A tyrosine sits in the middle of the binding site on this target, an HTH marR-type domain-containing protein, and the first helix of a 72-residue minibinder lies across its ring. All structures and outcomes here are computed, so experiments could tell a different story.

Target sequence: MKLDKREQLSNMVARQMMTLVANYAKILDNDLTGPQYYVLQTLAYEGQQTSSYFANALNVTLSAVTNLSNKLVSKGYIERVASSEDRRQVYLKITEQGREVEARMIAKYRELNEGLWSDFSDQEMDVLIASYEKMIEHLQLKIGRSNEDSQTND

Starting binder: SNKMNGRQQNAKEFVVHKVTVLTKKLRKRYGDDELVREIEKLLAEMKKEKDYKKFLELFYEYFLKFMKLIQQ

Co-folded model of the target and the binder:
Amino acid sequence: MKLDKREQLSNMVARQMMTLVANYAKILDNDLTGPQYYVLQTLAYEGQQTSSYFANALNVTLSAVTNLSNKLVSKGYIERVASSEDRRQVYLKITEQGREVEARMIAKYRELNEGLWSDFSDQEMDVLIASYEKMIEHLQLKIGRSNEDSQTND
Amino acid sequence: SNKMNGRQQNAKEFVVHKVTVLTKKLRKRYGDDELVREIEKLLAEMKKEKDYKKFLELFYEYFLKFMKLIQQ
Repeated sequence: MKLDKREQLSNMVARQMMTLVANYAKILDNDLTGPQYYVLQTLAYEGQQTSSYFANALNVTLSAVTNLSNKLVSKGYIERVASSEDRRQVYLKITEQGREVEARMIAKYRELNEGLWSDFSDQEMDVLIASYEKMIEHLQLKIGRSNEDSQTND
Repeated sequence: SNKMNGRQQNAKEFVVHKVTVLTKKLRKRYGDDELVREIEKLLAEMKKEKDYKKFLELFYEYFLKFMKLIQQ
């Protein structure tokens, strides 16, 4: 069956994402639960967020977010910081120890992909970089940037 | 058995949290669209799925519909 290039590329991207998801079982260890890794990674990439942000984003109670974050706090991976503007608002902030956990996740991902790029020329990699930059920008425009959602809730 | 082990369950829950956030953004941006409804139904199925292989197949279908939505 003949597919046009747009459908072929879409199917390839979906398979690539499915493969990445399948590899998370190898990347995530049992130190934290999946939801706890999600909170940690979100804080690493997006900066500090309120507990209300996570409750709204995940459609769970504020108490559930507090329970999820307790182990992260006790392990020293995040800290709670009171808002100067609203004392009922609690910000969650990643610590240096938390960033080291995220760095170890990234290192495991790189290990699983060792040798991937050895079959690519510099020219092929340049084309891939430019192509991924275009795709990432397009996706961000179509779904909204993370910081924009944070500003509208605060 | 087809049940997930602990690492697979953690990976599923990690992904489900990320995809839940994406789905809410898509609902907000695209409103009541047939593809958005299909995406939300797939997310609900992903949350309930106990078999990791079937979970991955549902995620693949979710992502295909997501790609179709943003390309229309």

That tyrosine is target Y38. Nearby, binder helix 3 covers a largely nonpolar stretch from target A14 to A22. Residues belong to the binder unless marked as the target's. Each variant is compared with the reference, the best design so far, and its swaps carry forward only if it does better.

## Variant 1

H17 lies against target P35, Y38 and L58. F63 and L64 meet target A14, and Q71 hydrogen-bonds to target S10. Does H17Y/F63M/L64K/Q71N improve or worsen binding?

It improves predicted binding and becomes the reference. Y17 keeps the same partners, while N71 and the backbone of I70 bond to target H138. This anchoring of the helix end may help, but no swap is isolated.

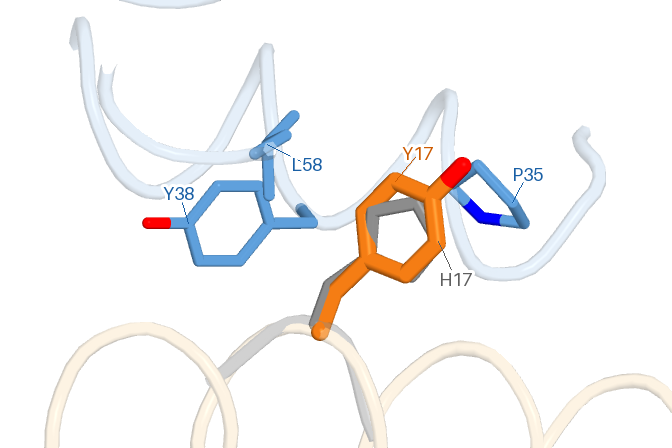
H17Y beside target P35, Y38 and L58, with the old side chain gray, the new one orange and target residues blue. Dashes in these pictures mark polar contacts in a single prediction; some don't hold up in repeat predictions, and the text doesn't count them.

## Variant 2

Y17 covers target P35, Y38 and L58, V19 has no steady partner, K64 grazes target N11 and A14, and N71 bonds to target H138. Does Y17V/V19A/K64L/N71Q outperform the reference?

No, predicted performance is on par. V17 reaches the same residues, suggesting that a ring is optional here, and Q71 trades target H138 for S10.

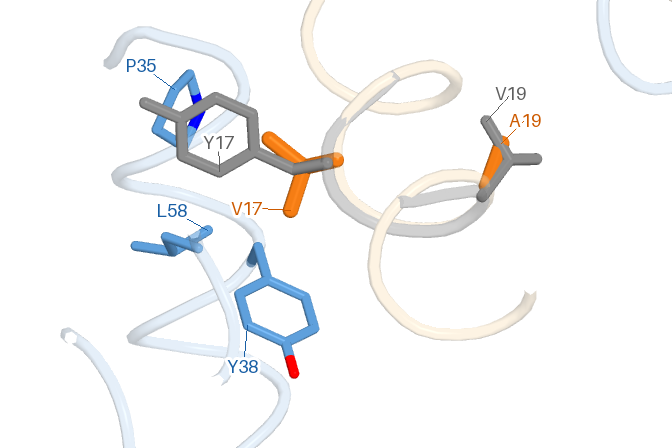
Y17V/V19A, with target P35, Y38 and L58.

## Variant 3

R7, N10 and R29 hydrogen-bond to the target backbone, including at A25, L32 and L141 respectively, and Y17 meets target Y38. Is R7M/N10Y/Y17F/R29E a stronger binder?

No, it is predicted to be far weaker, with no reliable placement on the target. Lost backbone bonds are a plausible cause.

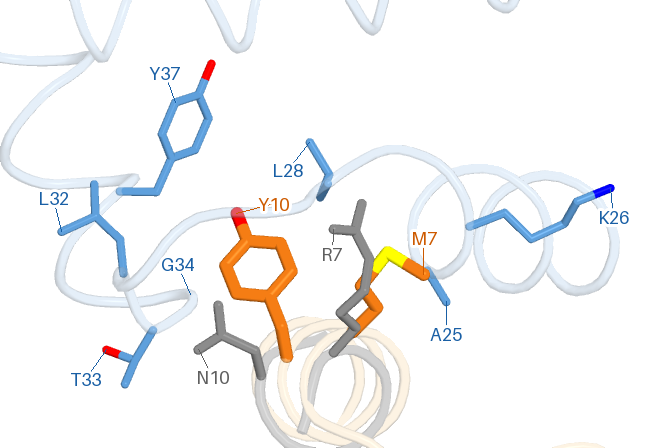
R7M/N10Y near target A25, K26, L32 and G34.

## Variant 4

Y17 touches target P35, Y38 and L58, and V21 touches target A57. F59 and Y60 share target M18. Would ordering Y17A/V21T/F59M/Y60F give you a better binder?

No, a worse one is predicted. T21 gains hydrogen bonds, but A17 retains only target Y38 and M59 loses target M17 and M18. The thinner nonpolar packing may outweigh the gains.

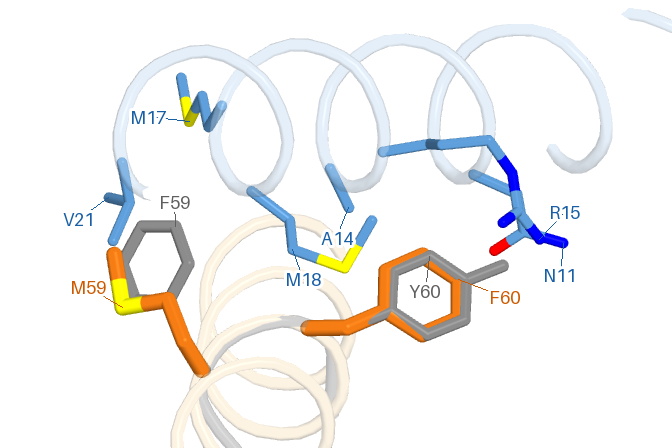
F59M/Y60F against target A14, R15, M17, M18 and V21.

## Variant 5

R7 and N10 bond to the target backbone, V21 rests on target A57, and K64 skims target A14. Does R7S/N10S/V21E/K64F damage binding?

It does; predicted binding suffers badly, and no convincing complex forms. The serines may be too short to reach the backbone, and glutamate may suit a nonpolar contact poorly.

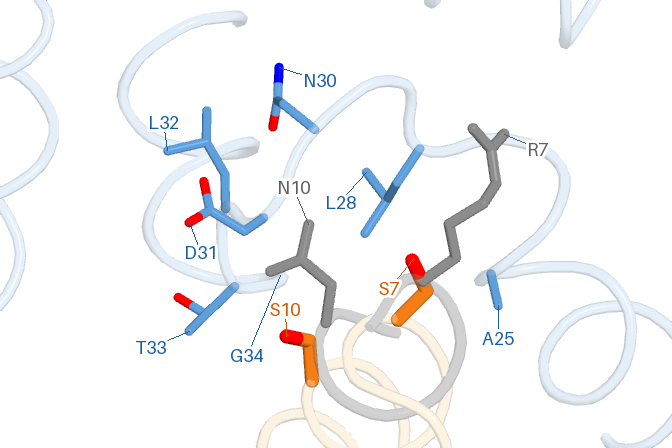
R7S/N10S near target A25, L32, T33 and G34.

## Variant 6

F14 nestles among target Y24, Y37 and Y38. L22 touches target I143, Y30 bonds to the backbone of target K142, and Y60 covers target A14, R15 and M18. Is binding better with F14I/L22S/Y30R/Y60M?

No, it is predicted to be much worse. The binder's position is uncertain, though removing several aromatic rings probably costs substantial packing.

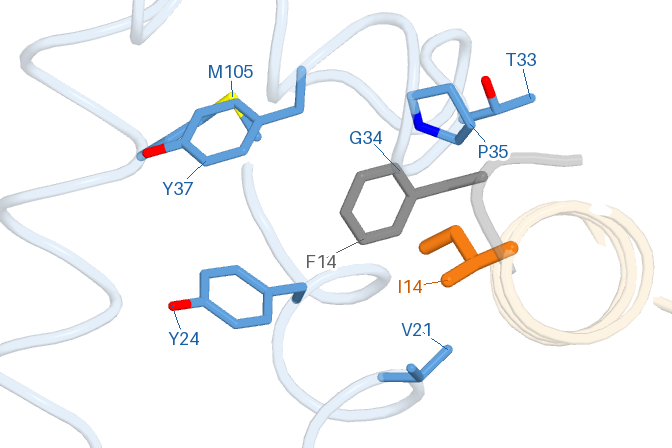
F14I among target Y24, G34, P35 and Y37.

## Variant 7

R7 bonds to the backbone of target A25 and K26, R29 to that of target L141, and N71 to target H138. Y17 meets target Y38. Does R7Q/Y17A/R29K/N71Q help or hurt?

Neither; the prediction looks neutral. K29 preserves the backbone bond, while Q7 and A17 make little contact, so neither R7 nor Y17 appears essential.

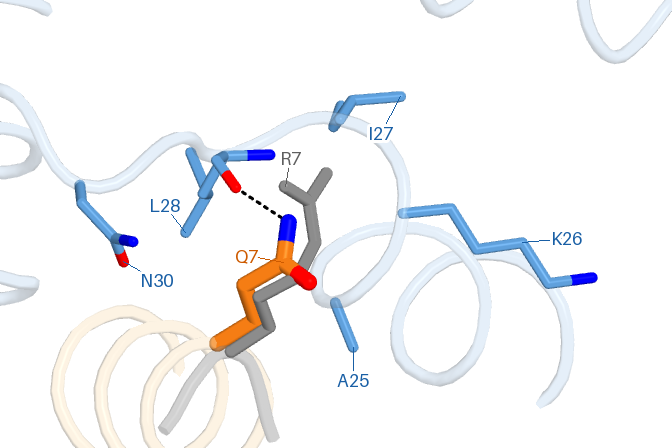
R7Q near target A25, K26, L28 and N30.

## Variant 8

Y52 hydrogen-bonds to the backbone of target V21, and I70 leans on target L139 and K142. Is it fair to say that Y52W/I70V outperforms the reference?

Yes, it does in the prediction, and both swaps carry forward. W52 lies against target V21 and A22, while V70 keeps isoleucine's contacts. The broader ring may suit this nonpolar patch, though the swaps are not tested separately.

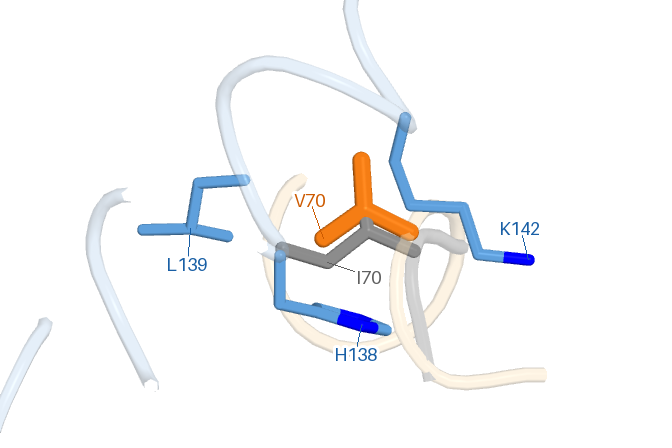
I70V beside target H138, L139 and K142.

## Variant 9

R7 bonds to the backbone of target A25 and L28, and Q8 just brushes target A25. Is R7K/Q8E a stronger binder?

No, it is modelled as equivalent. K7 touches target A25 without those bonds, again suggesting that they are dispensable, and E8 stays peripheral.

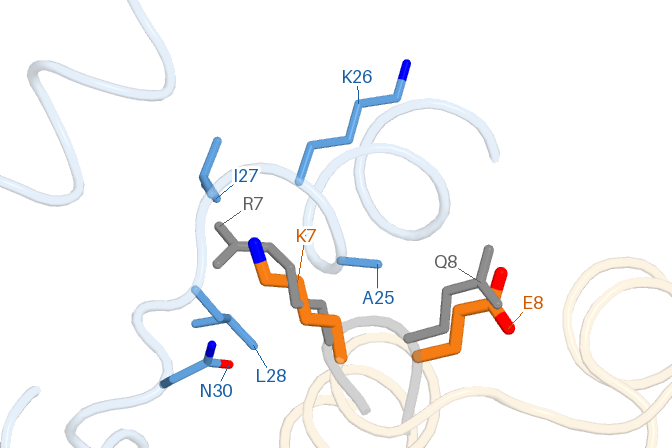
R7K/Q8E near target A25, K26 and L28.

## Variant 10

Q8 sits at the edge by target A25, while L56 presses against target M18, V21 and A22. Would Q8N/L56K give you a better binder?

No, a far worse one is expected. N8 remains marginal, but K56 keeps only target A22, which W52 loses. Putting a charge into this hydrophobic patch is the likelier cause.

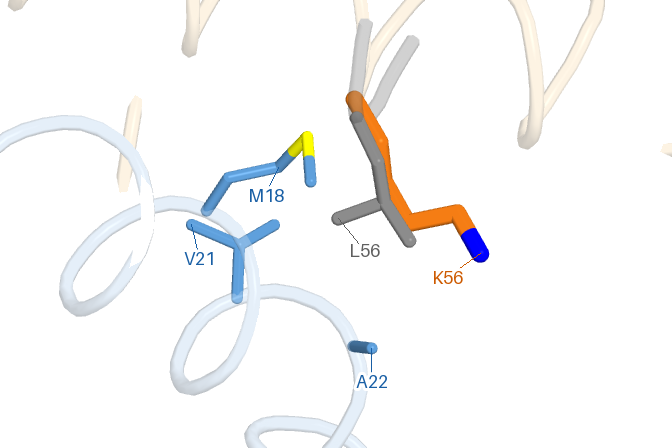
L56K against target M18, V21 and A22.

## Variant 11

N10 and K24 bond to the target backbone at L32 and N56 respectively. Y17 meets target Y38, and K64 grazes target N11. Does N10A/Y17F/K24N/K64Q harm binding?

It does; computed binding suffers. Both backbone bonds disappear and F17 loses target Y38. A new bond from Q64 to target N11 apparently cannot compensate.

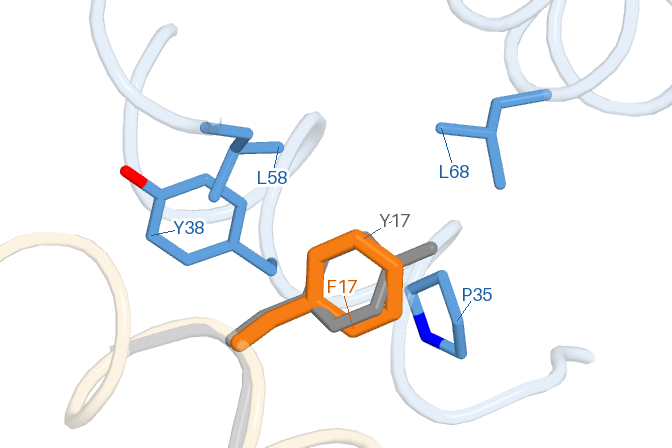
Y17F with target P35, Y38 and L58.

## Variant 12

F14 sits among the target's tyrosines, R29 bonds to the backbone of target L141 and K142, and F59 and Y60 flank target M18. Does the binder hold on better with F14V/R29A/F59Y/Y60K?

No, predicted binding is worse. V14 loses target L28, Y38 and Q41, A29 cannot make arginine's bonds, and K60 loses target R15. Any of these could contribute, whereas Y59 keeps its partners.

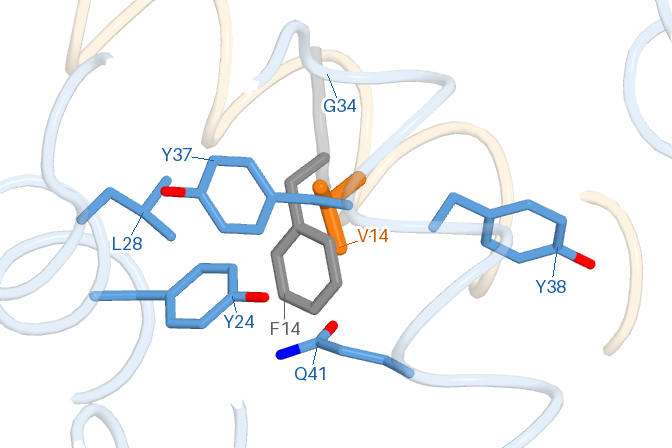
F14V among target Y24, Y37, Y38 and Q41.

## Variant 13

N10 bonds to the backbone of target L32, and L22 rests on target I143. Does N10R/L22I improve or worsen binding?

It worsens predicted binding. R10 adds a backbone bond at target N30, but nearby R7, A11 and F14 lose contacts, and I22 hardly reaches target I143. The bulky arginine may unsettle its neighbours, or the branched isoleucine may fit poorly.

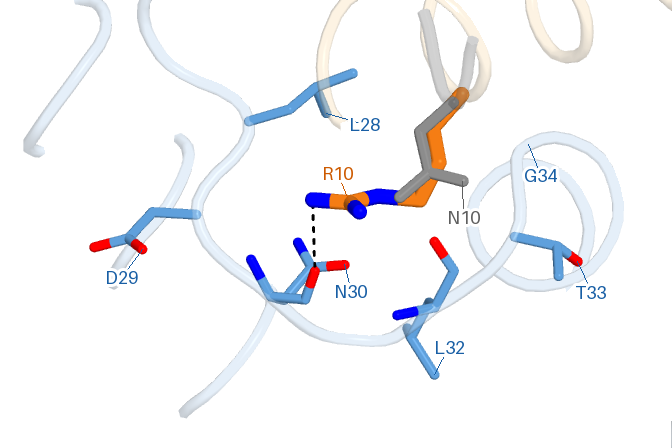
N10R beside target N30, L32 and T33.

## Variant 14

R7 bonds to the backbone of target A25 and L28, and K24 to that of target N56. V15 touches target V21 and Y24, and F59 covers target M17, M18 and V21. Does R7K/V15Y/K24W/F59Y outperform the reference?

Yes, it is predicted to, and it becomes the new reference. W24 spreads over target Y53, N56 and A57, K7 meets target L28, and Y15 and Y59 keep their predecessors' partners. Added aromatic surface may explain the gain, but the credit belongs to the set.

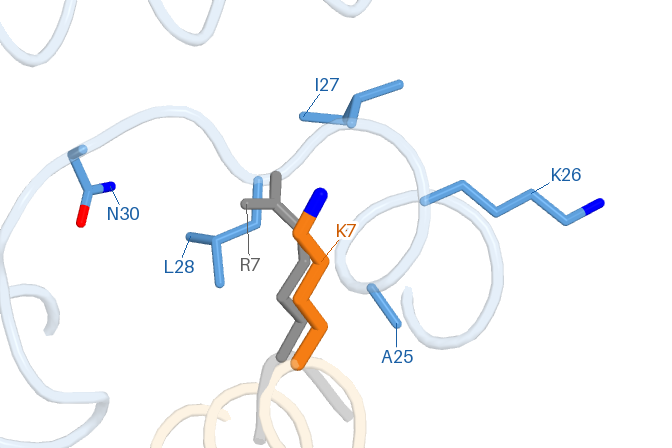
R7K near target A25, K26 and L28.

## Variant 15

Q8 brushes target A25. K18 hydrogen-bonds to target Q41, R29 to the backbone of target L141, and Y60 to target R15. Is Q8W/K18R/R29E/Y60F a stronger binder?

No, it is computed to be far weaker, with no dependable bound arrangement. The side chains of E29 and F60 cannot donate hydrogen bonds, which may be part of the reason.

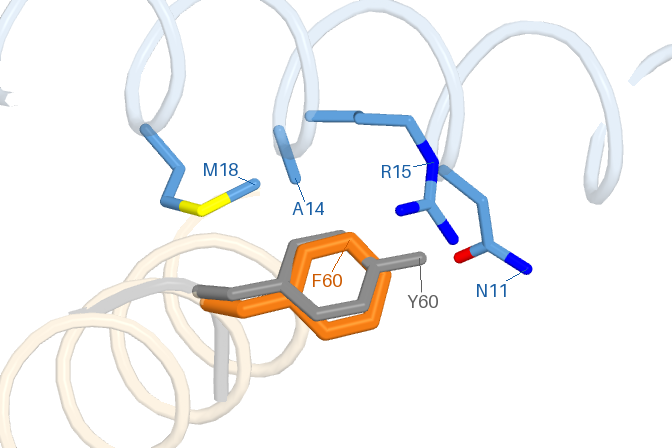
Y60F laid onto the reference pose, near target A14, R15 and M18.

## Variant 16

Y15 touches target V21 and Y24, Y17 reaches target L58, K64 meets target A14, and N71 bonds to target S10 and H138. Would ordering Y15V/Y17V/K64L/N71Q get you a better binder?

No, the prediction is for a worse one. V17 loses target L58 and Q71 loses target H138. The swaps shared with variant 2 look neutral there, so suspicion falls on Y15V, although its partners are unchanged and the reference differs.

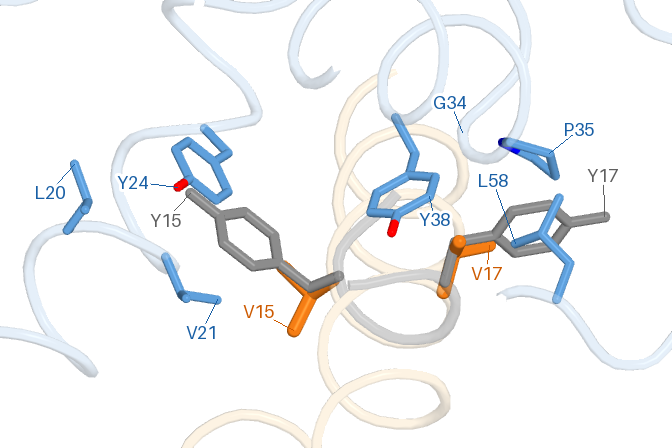
Y15V/Y17V with target V21, Y24, P35, Y38 and L58.

## Variant 17

R29 bonds to the backbone of target L141, and M67 lies against target S10 and V13. Does R29L/M67R damage binding?

It does; predicted binding falls sharply, and the binder cannot be placed with confidence. Leucine's side chain cannot make the bond, and arginine brings charge beside a target valine, so either could be responsible.

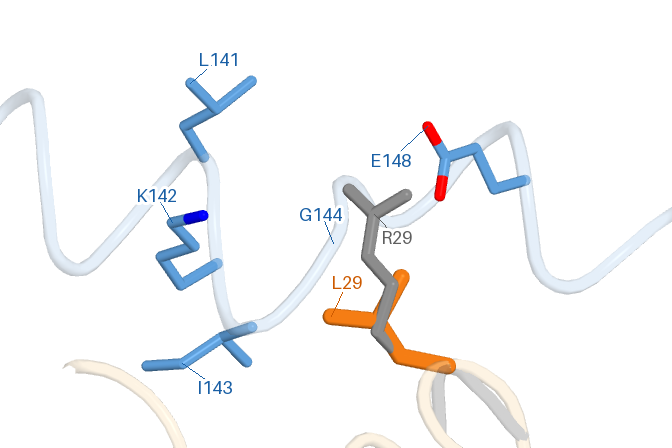
R29L laid onto the reference pose, near target L141, K142 and I143.

## What the target favors

The best design is variant 14, which also carries the swaps of variants 1 and 8. It is predicted to bind far better than the start, with a confidently modelled interface.

Final binder: SNKMNGKQQNAKEFYVYKVTVLTWKLRKRYGDDELVREIEKLLAEMKKEKDWKKFLELYYEYMKKFMKLVNQ

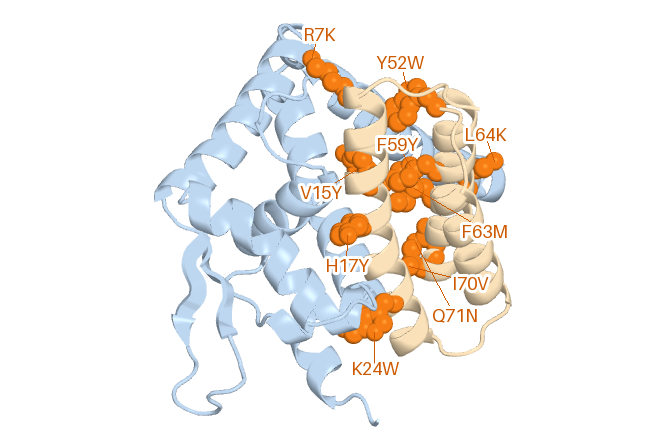
The final complex, with the target pale blue, the binder pale orange and side chains that differ from the start as orange spheres.

Because the swaps come in groups, preferences at single positions are inferences. On helix 1, the predictions favor aromatic side chains: F14 among target Y24, Y37 and Y38, Y15 beside target Y24, and W24 on target Y53. On helix 3, they favor W52, L56, Y59 and Y60 as a broad hydrophobic cover for the target's A14 to A22 stretch.

Around this core, they favor hydrogen-bond donors: a compact N10 at the backbone of target L32, arginine or lysine at 29 for that of target L141, and possibly N71 at target H138. Position 7 is tolerant, as is position 17 in some backgrounds. The predictions argue against shrinking F14, replacing N10, making position 29 acidic or nonpolar, and introducing charge at 56 or perhaps 67.